Antibody Fv variants against the CBM21 domain of protein phosphatase 1 regulatory subunit 3A

The target is the CBM21 domain of rabbit protein phosphatase 1 regulatory subunit 3A: QLQVQKAMLESTEYVPGSTSMKGIIRVLNISFEKLVYVRMSLDDWQTHYDILAEYVPNSCDGETDQFSFKISLVPPYQKDGSKVEFCIRYETSVGTFWSNNNGTNYTLV

The starting Fv, with its heavy (H:) and light (L:) chains each numbered sequentially: VH: QVQLQQSGPRLVRPSQTLSLTCAISGDSITASLAYWSWIRQSPSRGLEWLGRTKYRDGWSNDYAVSVKSRITVNPDTSRNQFTLQLNSVTPEDTALYYCARNRIARSSLYFGYWGQGTLVTVSS VL: QSALTQPASVSGSPGQSITISCTGTSSDIGGYNYVTWYQQHPDKAPKVLLYYVSNRLSGVSSRFSGSKSGNTASLTISGLQAEDQADYHCSSYAIIEPYVFGGGTKLTVL

All structures and binding outcomes here are computed predictions, not measurements.

1. With H:K54Y and L:Y34F introduced, predicted affinity rises over the starting design. In CDR-L1, removing the hydroxyl costs hydrogen bonds to the backbone of target A53 and E54, but the ring still rests against target L52 and E54. Nearby, L:Y93 gains a hydrogen bond to the backbone of target D50. H:54, in CDR-H2, makes no steady contact before or after. Neither substitution can be credited alone, and the pair becomes the current lead.

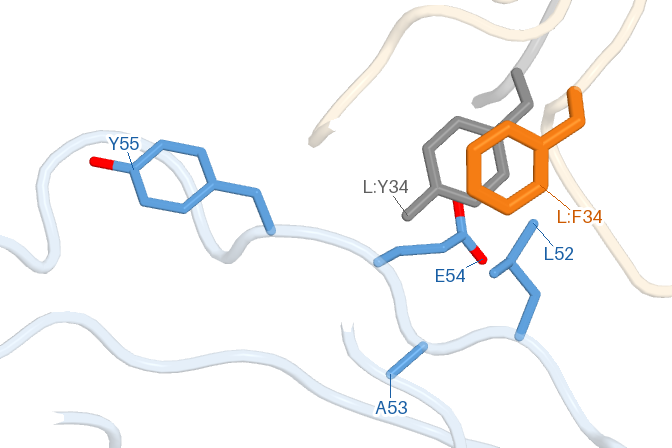
L:Y34F, with the old side chain in gray, the new one in orange, and target L52, A53, E54 and Y55 in blue. In every panel, a dashed line is a polar contact in that particular model; only those that persist from model to model count as bonds in the text.

2. H:L33H with H:Y35N is predicted to be strongly unfavorable. In the current lead, these CDR-H1 residues cover target E33, E91 and T92 with the leucine and target L35 with the tyrosine. The variant cannot be placed reliably on the target. Lost hydrophobic surface is a plausible cause, though either substitution could be responsible.

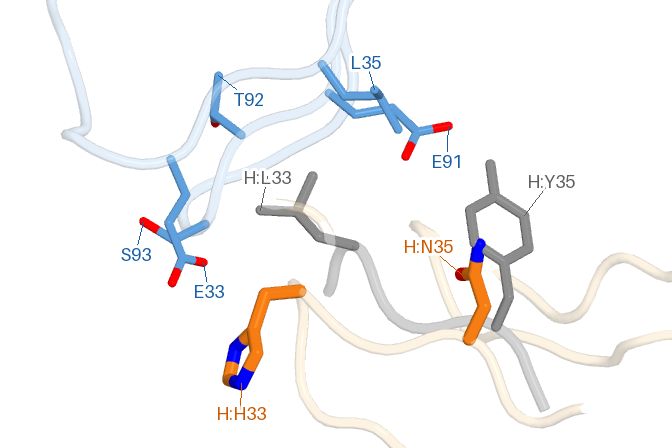
H:L33H and H:Y35N with target E33, L35, E91, T92 and S93.

3. The modeled complex suggests that H:L33K leaves binding about level with the current lead. Lysine lies along target E33, T92 and S93 and forms a salt bridge with E33, while the contact with target E91 goes. Its long aliphatic stem probably stands in for leucine. The new charge pair brings no net gain, so leucine stays.

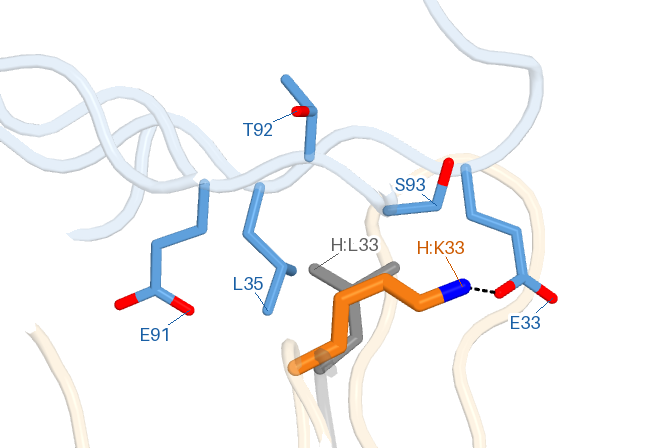
H:L33K beside target E33, L35, E91, T92 and S93.

4. Variant H:R106F is predicted to preserve affinity. This CDR-H3 residue keeps its main-chain hydrogen bond to the backbone of target K34 and its contact with target Y55, and the ring also reaches target F32 and F67. The backbone pairing, available to either residue, may matter more than the added aromatic contact. Arginine is retained.

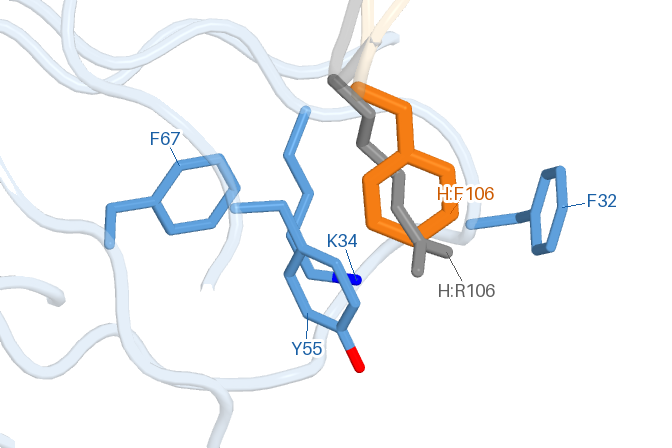
H:R106F among target F32, K34, Y55 and F67.

5. Taken on its own, H:G58T appears binding-neutral in the prediction. Neither glycine nor threonine at this CDR-H2 position holds a contact with the target. The loop seems to have room for a branched side chain but gains nothing from it, and the current lead is unchanged.

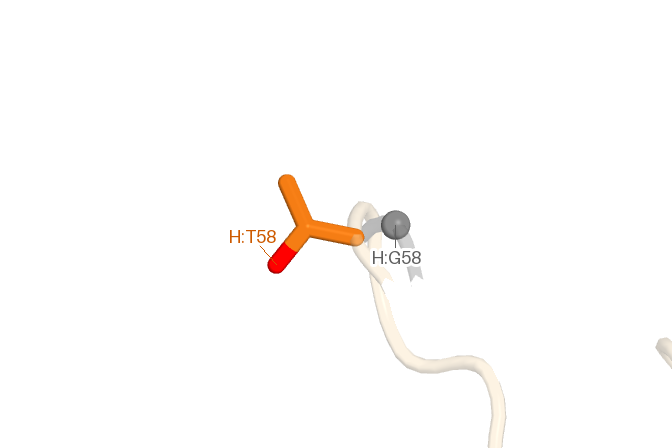
H:G58T, with no target residue near enough to draw.

6. Per the model, H:D57S probably lowers affinity. In the current lead, this CDR-H2 aspartate forms a salt bridge with target R89, whereas the short, neutral serine finds no lasting partner. Giving up that interaction with nothing in its place is the likely cost, and the substitution is dropped.

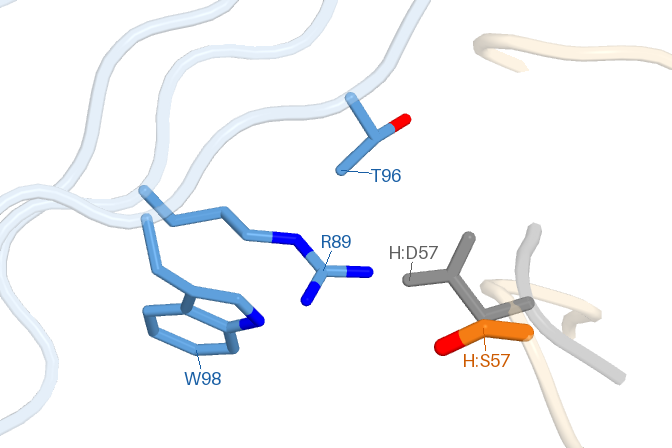
H:D57S near target R89, T96 and W98.

7. With H:R56H introduced, computed affinity falls. The CDR-H2 arginine lies against target E91 and forms a salt bridge with it. Histidine hydrogen-bonds to target Y37 and E91 and also touches target R89, but it is shorter and mostly uncharged. The wider spread of contacts apparently cannot replace the charge pair, so arginine stays.

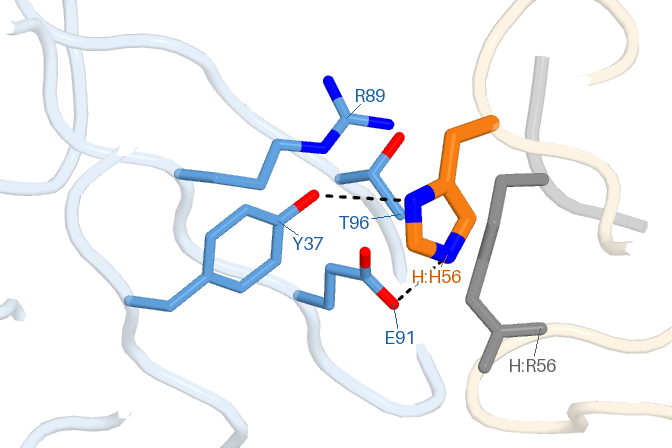
H:R56H with target Y37, R89, E91 and T96.

8. For H:S108V, the prediction is strongly favorable. Neither residue at this CDR-H3 position touches the target steadily, so direct contacts do not explain the result. Elsewhere, H:L33 extends to target L35 and S93, and H:Y35 trades its contact with target L35 for a hydrogen bond to target R89. The beta-branched valine may steady the loop and shift its neighbors. This variant becomes the current lead.

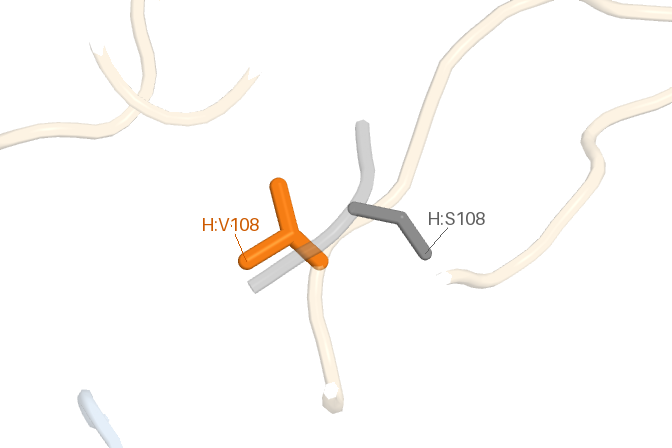
H:S108V, with no target residue within drawing range.

9. The modeled complex suggests that L:I95G makes little difference to binding. The CDR-L3 isoleucine touches target Y77, while glycine only grazes target D50 and I51. New hydrogen bonds from H:Y54 to target D50 and from H:S60 to target R39 may offset the missing side chain. The substitution is not carried forward.

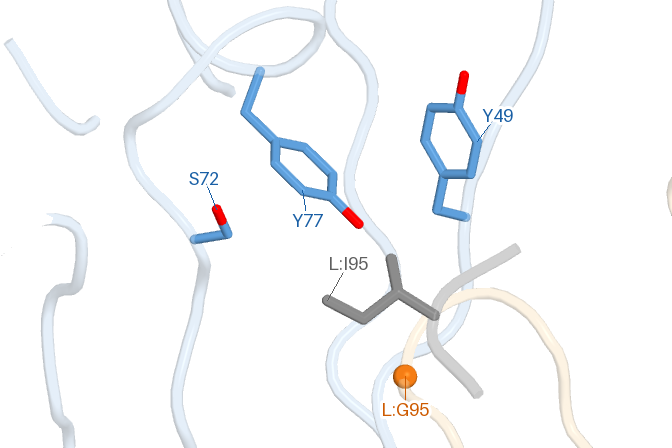
L:I95G near target Y49, S72 and Y77.

10. Variant H:D57T is modeled as affinity-preserving. In the current lead, the aspartate no longer pairs with target R89 and merely brushes target T96 and W98. Threonine thus has no salt bridge to lose, and it adds a hydrogen bond to target W98. That may be why it fares differently from serine in variant 6. The current lead stands.

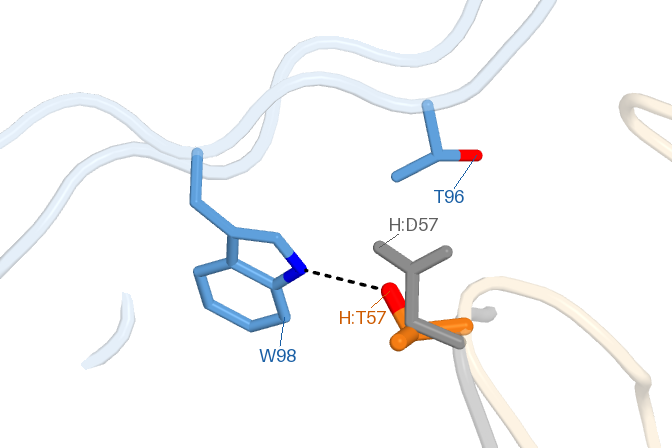
H:D57T beside target T96 and W98.

11. Taken together, H:R52W and L:Y93D are predicted to disfavor binding heavily, and no dependable bound arrangement emerges. In the current lead, H:R52 of CDR-H2 sits near the similarly charged target R89. L:Y93 of CDR-L3 covers target I51 and L52 and hydrogen-bonds to the backbone of target D50. Aspartate may suit that hydrophobic and acidic stretch poorly, or tryptophan may be too bulky; the effects cannot be separated.

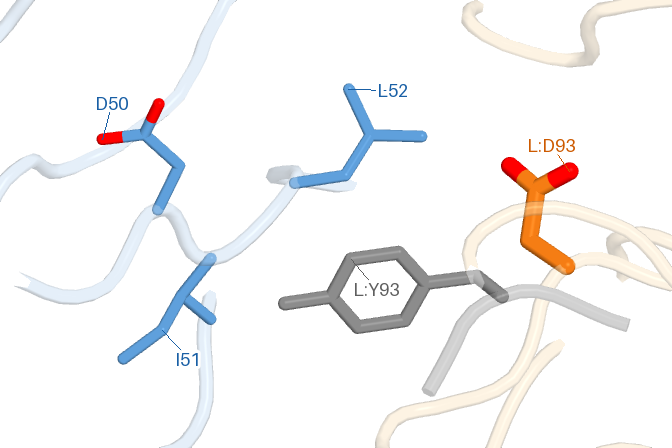
L:Y93D against target D50, I51 and L52.

12. Per the model, H:S107N with L:I95G probably does not alter affinity. In CDR-H3, asparagine keeps the contact with target F67 but loses serine's hydrogen bond to the backbone of target K34. Neighboring H:R106 pairs with that backbone instead, which may compensate. Glycine again gives up target Y77, and neither substitution is kept.

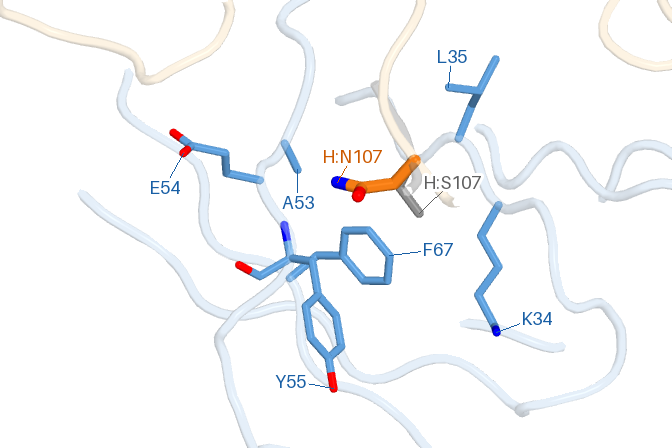
H:S107N with target K34, L35, Y55 and F67 among the surrounding residues.

13. With H:L33Y introduced, predicted affinity falls sharply. Leucine now nestles among target E33, L35, E91, T92 and S93, and of these tyrosine reaches only E33 and S93. Nearby H:Y35 also loses its hold on target R89 and E91. The rigid ring probably cannot settle where an aliphatic chain can, and the variant is set aside.

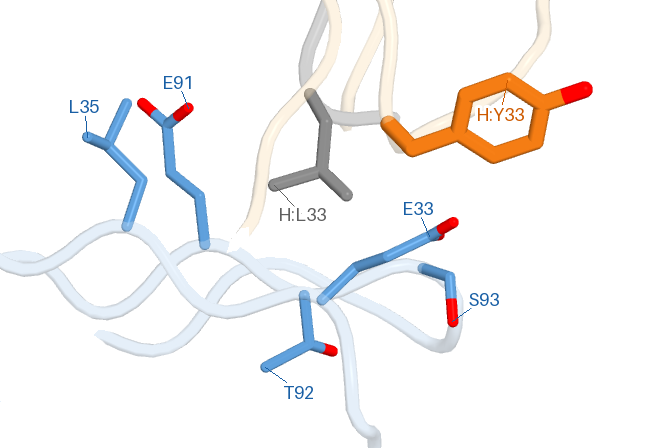
H:L33Y with target E33, L35, E91, T92 and S93.

14. For L:F34L, the prediction is no appreciable effect. Leucine touches target L52 and E54 just as phenylalanine does. This CDR-L1 position therefore seems to be served by hydrophobic bulk, whether aromatic or not. The current lead keeps phenylalanine.

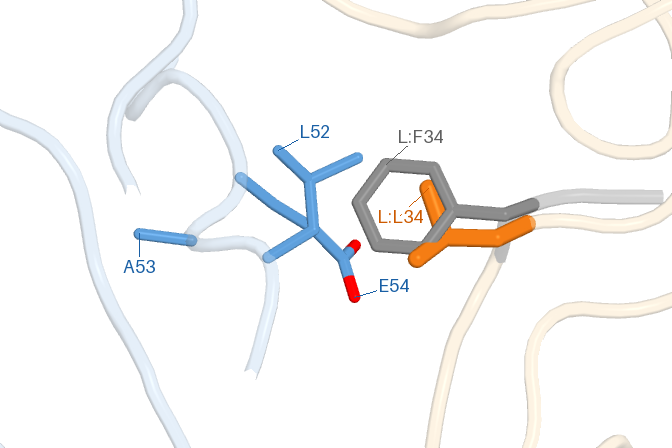
L:F34L beside target L52, A53 and E54.

15. The modeled complex suggests that H:R56H, now in the presence of H:S108V, again loosens binding. Both residues touch target E91 and T96, but the salt bridge to E91 becomes an ordinary hydrogen bond. Even removing a positive charge from beside target R89 does not make up the difference, which supports the idea that the salt bridge matters. Arginine is kept.

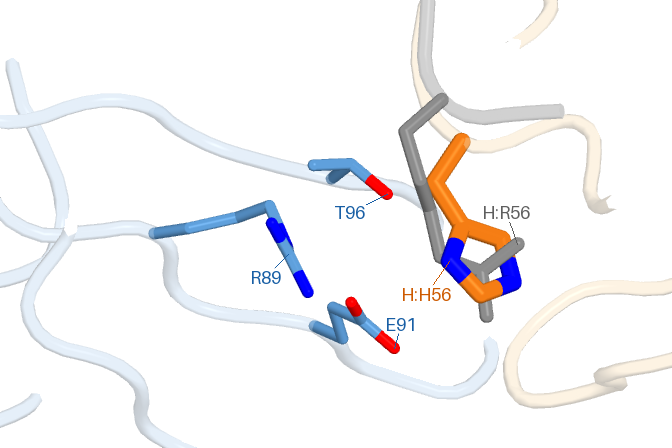
H:R56H near target R89, E91 and T96.

16. Variant H:L33S is predicted to be strongly affinity-lowering. It yields no trustworthy complex, so serine's contacts cannot be described. A small polar side chain presumably leaves empty the space that leucine fills among target E33, L35 and E91 to S93. Together with the lysine and tyrosine results, this suggests a need for a sizeable, flexible aliphatic chain.

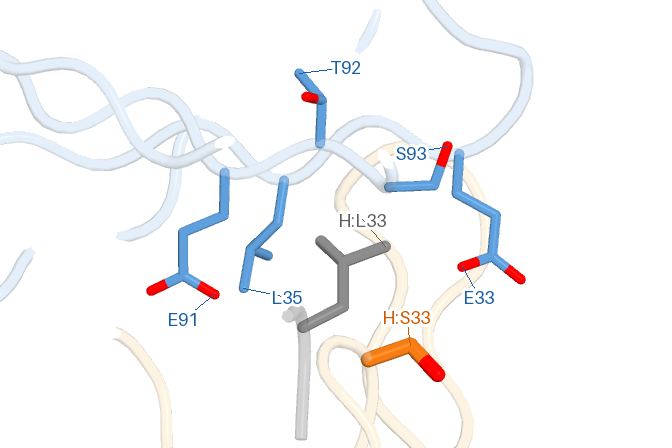
H:L33S with target E33, L35, E91, T92 and S93.

17. On its own, L:Y32D appears to disfavor binding greatly in the model. The CDR-L1 tyrosine hydrogen-bonds to the backbone of target K70. Aspartate loses that bond and sits against target E54, where the negative charges probably repel. Across the interface, H:L33 also slips off target L35 and S93. A new salt bridge between H:R52 and target D50 does not rescue the variant.

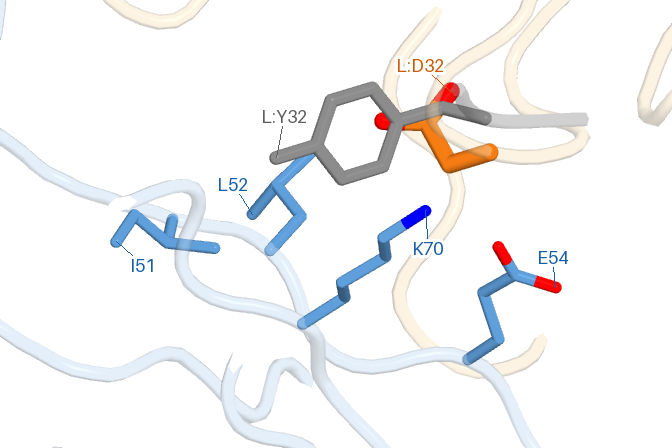
L:Y32D near target I51, L52, E54 and K70.

18. Per the model, L:S27M probably boosts affinity. Serine at this CDR-L1 position has no steady partner, whereas methionine reaches a hydrophobic patch formed by target L73, V74 and Y77. L:S26 and L:Y32 also gain hydrogen bonds with target S72. The long nonpolar side chain likely anchors the loop and widens the interface. This variant becomes the current lead.

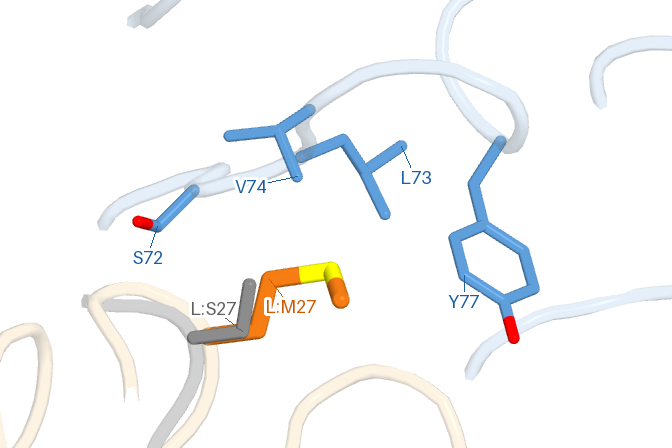
L:S27M with target S72, L73, V74 and Y77.

19. With H:R106Y and L:L57P introduced, predicted affinity holds steady. Tyrosine keeps the contact with target F32 and the backbone pairing with target K34, and adds target Y55. L:57, in CDR-L2, has no steady contact in either form. As in variant 4, an aromatic ring at H:106 brings no evident benefit, and neither substitution is kept.

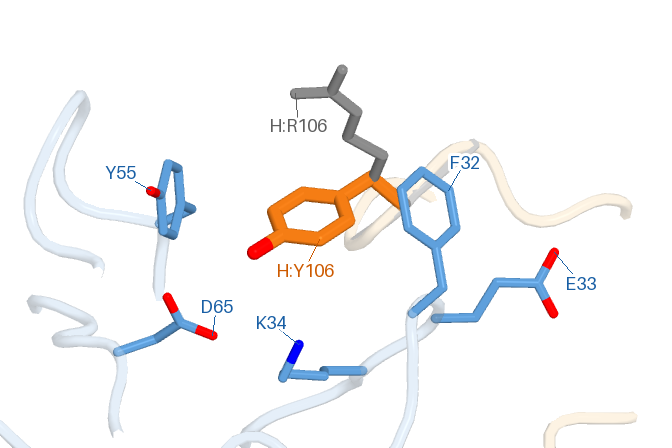
H:R106Y among target F32, E33, K34, Y55 and D65.

The best design overall is variant 18, which carries H:K54Y, H:S108V, L:S27M and L:Y34F and is predicted to bind far better than the start: VH: QVQLQQSGPRLVRPSQTLSLTCAISGDSITASLAYWSWIRQSPSRGLEWLGRTYYRDGWSNDYAVSVKSRITVNPDTSRNQFTLQLNSVTPEDTALYYCARNRIARSVLYFGYWGQGTLVTVSS VL: QSALTQPASVSGSPGQSITISCTGTSMDIGGYNFVTWYQQHPDKAPKVLLYYVSNRLSGVSSRFSGSKSGNTASLTISGLQAEDQADYHCSSYAIIEPYVFGGGTKLTVL

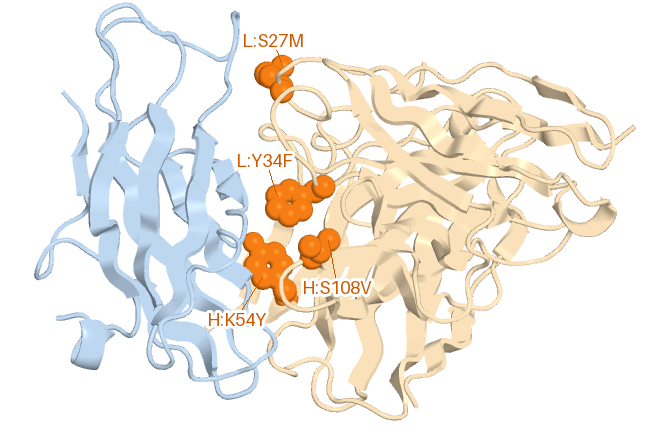
The whole final complex, with the target in pale blue, the binder in pale orange and the side chains that differ from the start as orange spheres.

On the heavy chain, the predictions favor an aliphatic side chain at H:33, seated among target E33, L35 and E91 to S93. Leucine serves, and lysine is tolerated in the earlier lead where it is tried. They also favor arginine at H:56 for its salt bridge with target E91. Valine at H:108 gives the largest predicted gain, apparently indirectly. H:106 accepts arginine or an aromatic ring, with the backbone bond to target K34 intact.

On the light chain, the predictions favor methionine at L:27 for the patch at target L73, V74 and Y77, tyrosine at L:32 for the backbone of target K70 and S72, and phenylalanine or leucine at L:34 against target L52. The tyrosines at H:35, H:54 and L:93 all hydrogen-bond to the target in the final model, though none is tested alone.

The substitutions to avoid, on these predictions, are a large ring or a small polar residue at H:33, histidine at H:56, and serine at H:57 while aspartate there pairs with target R89. Aspartate facing the target's acidic D50 to E54 stretch is also disfavored, clearly at L:32 and possibly at L:93.